# Shaping a minibinder against a TfoX-like protein

The surface that the binder covers on this TfoX-like protein spans several strands and loops. A patch of phenylalanines and methionines lies beside a basic region formed by an arginine and the lysine that ends the chain.

Target sequence: MAYDQGLAELLRDDLDGRPGISEQEMFGGLAFMLFGNMLCGVTSHGAMFRVGKDRQAEAMEIPGTGPMEFTGKPMGGMVSASDETMADEEARGTLLALALAHAEDLPAK

Starting binder, 67 residues: MSIIEKIFKKHKKVFEENKEDIAKNPEYFIQLLDLLAMQDGIDFDEIYLENKEVIEKLRKKFVKSLQ

Predicted structure:
Amino acid sequence: MAYDQGLAELLRDDLDGRPGISEQEMFGGLAFMLFGNMLCGVTSHGAMFRVGKDRQAEAMEIPGTGPMEFTGKPMGGMVSASDETMADEEARGTLLALALAHAEDLPAK
Amino acid sequence: MSIIEKIFKKHKKVFEENKEDIAKNPEYFIQLLDLLAMQDGIDFDEIYLENKEVIEKLRKKFVKSLQ
Repeated sequence: MAYDQGLAELLRDDLDGRPGISEQEMFGGLAFMLFGNMLCGVTSHGAMFRVGKDRQAEAMEIPGTGPMEFTGKPMGGMVSASDETMADEEARGTLLALALAHAEDLPAK
Repeated sequence: MSIIEKIFKKHKKVFEENKEDIAKNPEYFIQLLDLLAMQDGIDFDEIYLENKEVIEKLRKKFVKSLQ
């Protein structure tokens, strides 16, 4: 109820069959986890991707992306994506690839 | 005081606001720490393995305090 089910389904389909993926409702939204690390998700404000600080500038070159906040404070390394960006399979896929590249270097949790 | 304990104390209200979700799924505690560390500019992944015991102790103590 607190997040767009259509956006959640898009991400769920993109990640289908990938080992280590789980879903966790938290913070009023839905997070997709890769081996216990947040990869991407959907909030009441749309989709977000955890690309890390080193990839954030690259991710934000994609039209319709922007910075993220949690509890009213900025979140470095997180990028929001507009509904139009999420509907663009190529743009969405690029964001997901950046998030996956970041997550590959994280310890399992 | 460890850096994990500093993050927890700084953001204690956020943990309290999420206590029901943490009680149902204790892994939520770790994810909340990760997000709040990120917000504080702290690389949680860099400190996770060396602080794993402190994290688990705090999680158990917090969950126990909810009962």

Every structure here is a model, and every effect on binding is computed rather than measured.

Binder helix 2 lies across target M26, F27, F70 and M75. Helix 1 touches target F27 and T71, while helix 3 reaches target R50 and the tail from L106 to K109. Each round alters the best design so far, called the reference, which is initially the starting binder.

## Round 1: E27→Q

Binder E27, in helix 2, only grazes target Q24. The variant outperforms the start in silico and becomes the reference. Q27 brushes target G36 and K109, binder N25 gains a hydrogen bond to target Q24, and binder M38 leaves target R50 and M78. A neutral amide may suit this edge better than a charge.

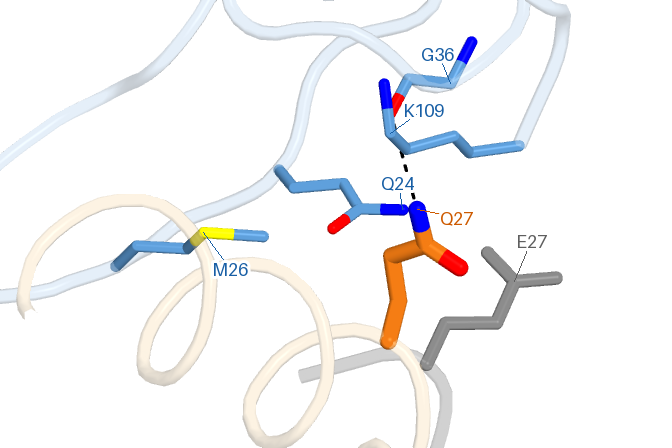
E27→Q near target Q24, M26, G36 and K109, with the old side chain gray, the new one orange and target residues blue. The close-ups each come from a single predicted structure, whose polar contacts are dashed; the description keeps to bonds found in a majority of the models.

## Round 2: G41→N and Y48→Q

Binder G41, in a loop, has no stable partner, while Y48 in helix 3 rests against target K109. The pair scores below the reference and is dropped. N41 skims target K53, and Q48 still meets K109. Losing either glycine's backbone freedom or the ring's broad contact with lysine could be responsible.

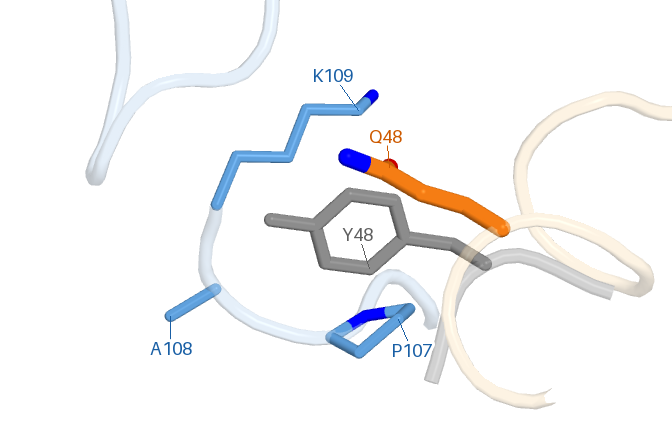
Y48→Q beside target P107, A108 and K109.

## Round 3: D34→E and Y48→F

Binder D34, in helix 2, forms a salt bridge with target R50, and Y48 lies against target K109. Together these changes underperform in silico. E34 bridges to both R50 and K109, and F48 preserves the lysine contact, so the contacts do not explain the decline.

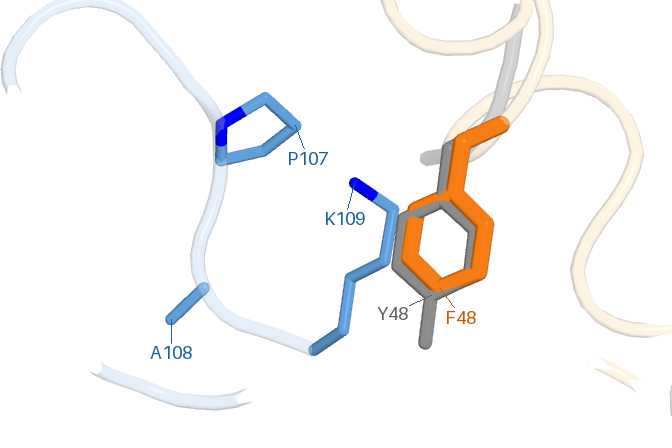
Y48→F with target P107, A108 and K109.

## Round 4: I30→H and M38→L

In binder helix 2, I30 lightly touches target K109, and M38 sits against target M75 and G76. The result scores below the reference. H30 finds no lasting partner, L38 keeps both contacts, and binder D45 loses its salt bridge to target R50. That loss may matter, though it cannot be assigned to either change.

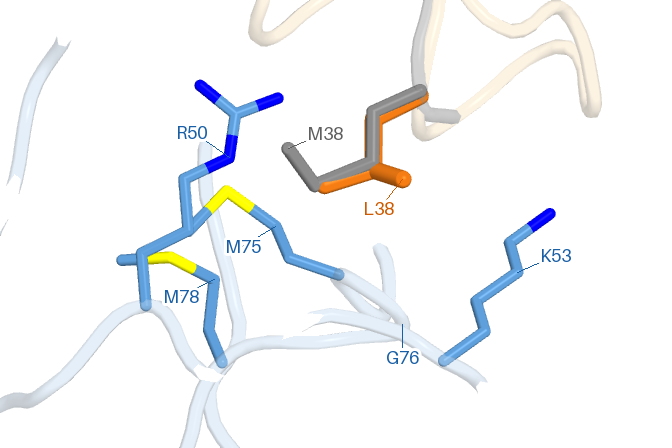
Binder M38→L among target R50, M75, G76 and M78.

## Round 5: L36→P and D45→H

Binder L36, in helix 2, contacts target F70. D45, in helix 3, forms salt bridges with target R50 and K109 and touches L106 and P107. This variant underperforms in silico. It cannot be placed reliably on the target, so its contacts are unknown. Proline probably disrupts the helix, and histidine removes a charge suited to the basic region.

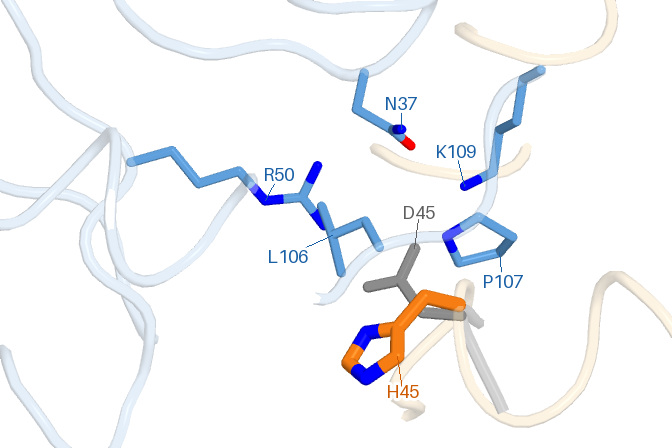
D45→H shown with target R50, L106, P107 and K109.

## Round 6: D45→I

Binder D45, the partner of target R50 and K109, now changes alone. Isoleucine scores below the reference. It still touches target L106 and P107 but cannot form either salt bridge, and binder N25 loses its hydrogen bond. New contacts elsewhere, including binder M38 with target M78, apparently cannot replace the charge pairing.

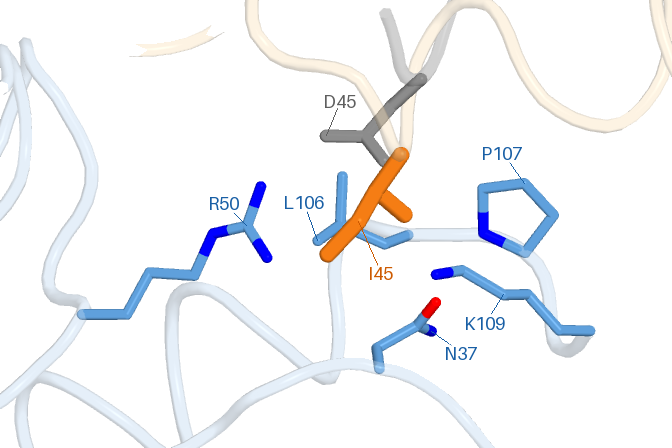
D45→I facing target R50, L106, P107 and K109.

## Round 7: N25→S and Y48→D

Binder loop residue N25 hydrogen-bonds to target Q24, while Y48 leans on target K109. In silico, the combination underperforms. Neither new residue holds a contact, binder D45 loses target R50, and binder L49 leaves target P107. The shorter side chains may simply fail to reach: an acid placed near a lysine does not guarantee a salt bridge.

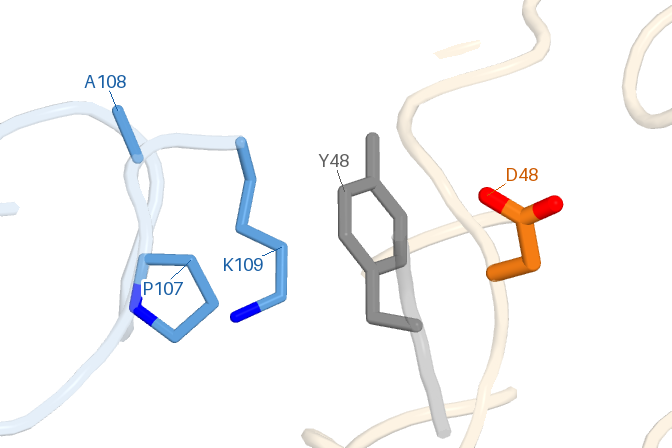
Y48→D near target P107, A108 and K109.

## Round 8: N18→Y and P26→L

In the reference, binder N18 in helix 1 just grazes target F27, and P26 at the start of helix 2 has no regular partner. The variant scores above the reference, and both changes carry forward. Y18 settles against F27, L26 stays off the target, and binder I30 now rests on target K109. Aromatic packing is a plausible cause, although L26 could contribute indirectly.

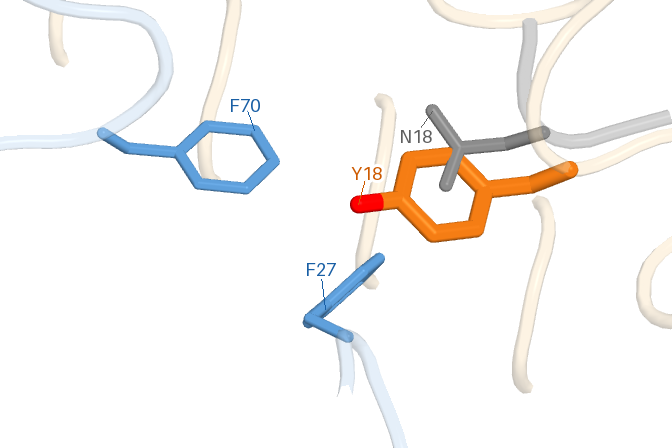
N18→Y beside target F27 and F70.

## Round 9: Y28→L and L36→F

In helix 2, binder Y28 covers target M26 and F27 and hydrogen-bonds to the F27 backbone, while L36 meets target F70. The pair underperforms the new reference in silico. Both positions keep their nonpolar partners, but the hydrogen bond disappears. The cost could come from that loss, leucine's branched shape or the bulk of F36.

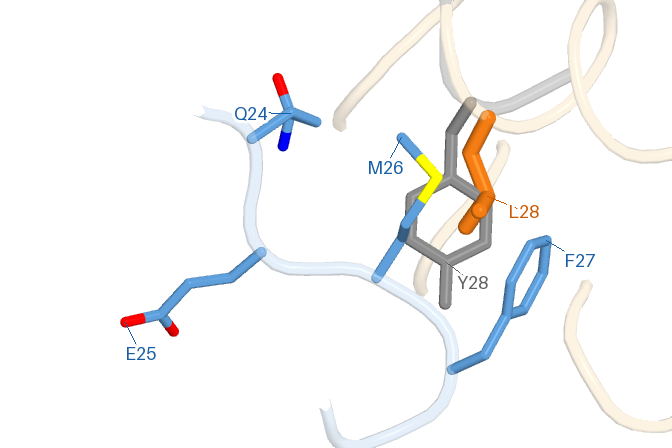
Y28→L alongside target Q24, E25, M26 and F27.

## Round 10: Q27→K

In the current reference, binder Q27 hydrogen-bonds to the backbone of target K109. Lysine scores far below it. The bond is gone, and K27 merely brushes target Q24. A positive charge is probably unwelcome near K109. Since glutamine also outperforms glutamate in silico, this position seems to prefer a neutral hydrogen-bonding group.

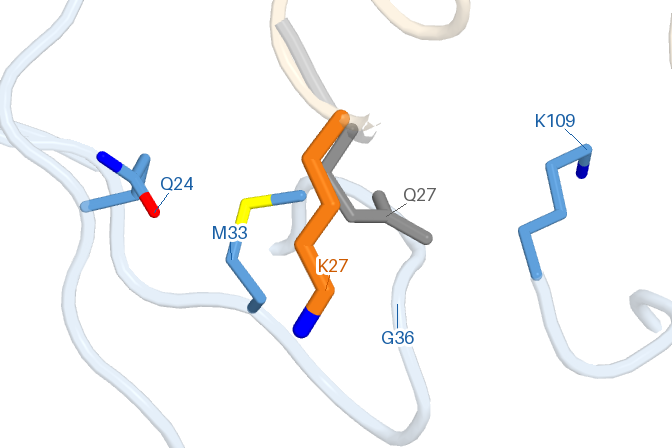
Q27→K with target Q24, M33, G36 and K109.

## Round 11: L32→Y and L49→E

Binder L32, in helix 2, touches target F27 and F70, and L49, in helix 3, touches target P107. The changed design scores below the reference. Y32 trades F70 for target M26 and takes over the hydrogen bond that binder Y28 made to the F27 backbone. E49 loses P107. Tyrosine may be too large here, or glutamate too polar beside proline.

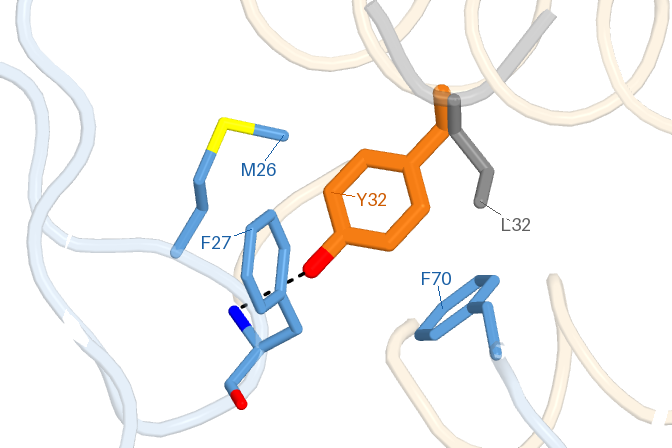
L32→Y among target M26, F27 and F70.

## Round 12: L49→I

Binder L49, against target P107, is exchanged for its isomer. The variant scores about level with the reference, which stays in place. I49 keeps the same contact, suggesting that this position tolerates either branching pattern.

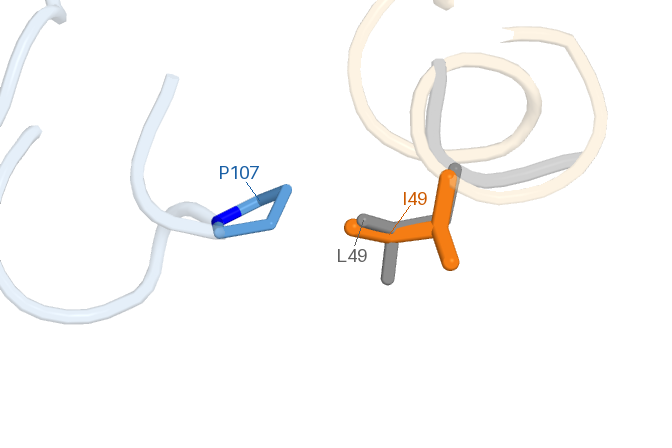
L49→I next to target P107.

## Round 13: Y28→A and L35→M

Binder Y28 contacts target M26 and F27, with its hydrogen bond to the F27 backbone, while L35 in mid-helix 2 meets target F27 and F70. This pair outperforms in silico and becomes the reference.

A28 makes only glancing contact, but M35 reaches target M75 as well as both rings. Binder D21 gains target M26, and binder Q31 shifts from target M33 and G36 to target F27 and M38. Flexible methionine may fit the patch better while alanine makes room for its neighbors, though neither change is tested alone. The Y28 hydrogen bond appears dispensable in this setting.

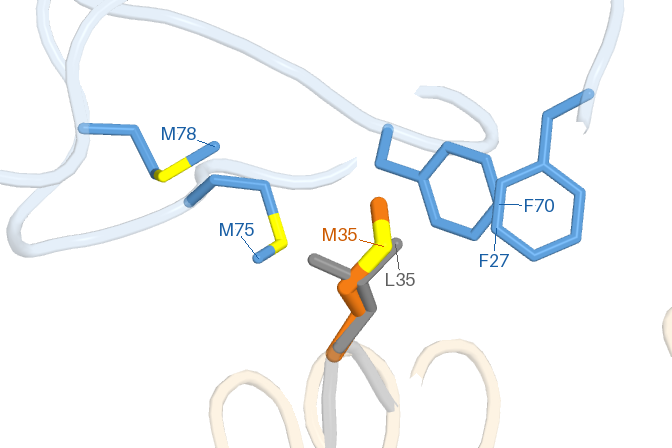
L35→M amid target F27, F70, M75 and M78.

## Round 14: Q31→A

Binder Q31, in helix 2, now lies against target M26, F27 and M38. Alanine roughly matches the reference in silico and is not adopted. A31 retains the first two contacts, so the reach to target M38 probably adds little.

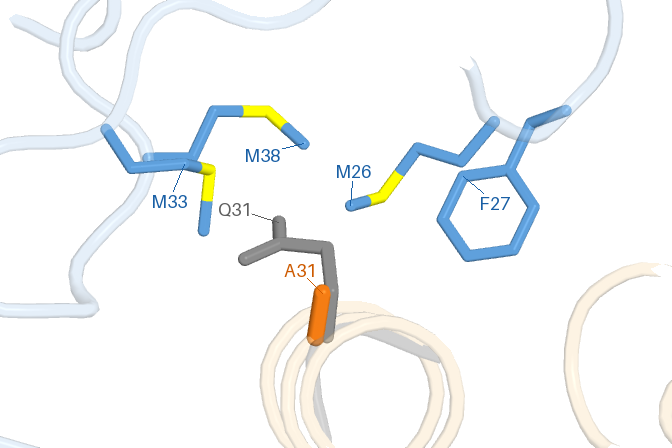
Q31→A near target M26, F27, M33 and M38.

## Round 15: Y18→N and A28→G

Binder Y18 now contacts both target F27 and F70, while A28 skims target M26 and F27. These changes score below the reference. N18 keeps only F27, G28 hardly reaches that ring, and binder Q31 returns to target M33 and G36. The result fits a useful role for tyrosine at 18, but glycine may also destabilize helix 2.

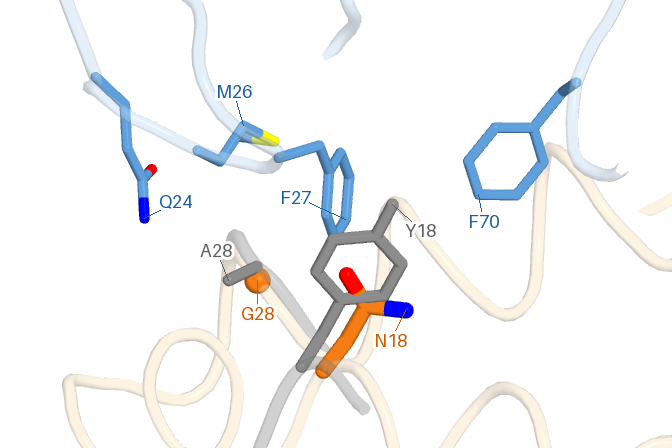
Y18→N and A28→G with target Q24, M26, F27 and F70.

## Round 16: E16→Y and E20→K

Binder E16 and E20, in helix 1, make no persistent contact with the target. Performance in silico is essentially unchanged, and the reference stands. Neither replacement engages the target, which probably explains the tolerance of such different chemistry.

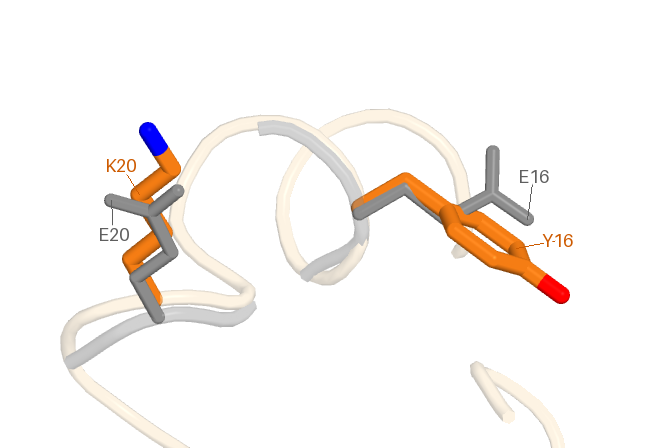
E16→Y and E20→K, with no target residue close enough to show.

## Round 17: E16→Y and Q31→A

Binder E16 lies off the interface, while Q31 touches target M26, F27 and M38. The combination scores on a par with the reference and is not kept. Y16 has no partner and A31 retains M26 and F27, consistent with their behavior in earlier rounds.

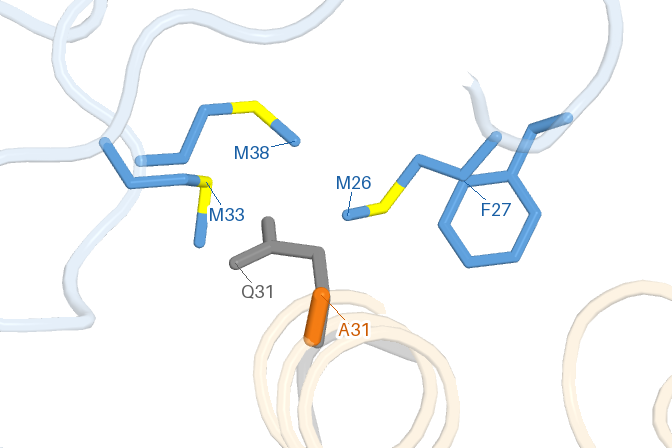
Q31→A beside target M26, F27, M33 and M38.

## The resulting design

The best design comes from round 13 and scores far above the start. It carries N18→Y, P26→L, E27→Q, Y28→A and L35→M, and its interface is predicted with confidence.

Final sequence: MSIIEKIFKKHKKVFEEYKEDIAKNLQAFIQLLDMLAMQDGIDFDEIYLENKEVIEKLRKKFVKSLQ

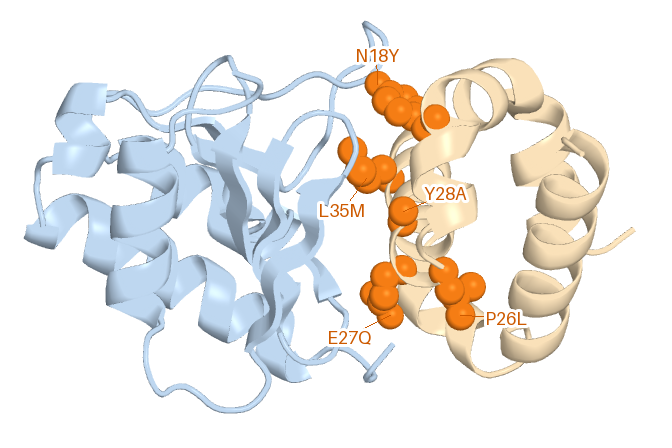
The final complex, with the target pale blue, the binder pale orange and side chains that differ from the start as orange spheres.

## What this target wants from a binder

Over target F27, F70 and M75, the predictions favor a fitted nonpolar surface: an aromatic residue at binder position 18, leucines at 32 and 36, and methionine at 35 together with alanine at 28. These preferences come from paired changes, so the individual contributions remain uncertain. Binder Q39, never varied, adds modelled hydrogen bonds to the backbone of target F70 and K73.

Around target R50 and K109, single changes give firmer evidence. The predictions favor neutral glutamine at binder position 27 and negatively charged aspartate at 45. Binder D34 supplies another salt bridge to R50, while binder I30, F44 and Y48 lie against K109. Binder positions 16 and 20 appear permissive, 31 accepts alanine, and 49 accepts isoleucine.

The models argue most strongly against lysine at binder position 27, and also against losing the acid at 45. With less certainty, they disfavor proline or glycine within helix 2, bulky rings at 32 or 36, and replacing the tyrosine at 48.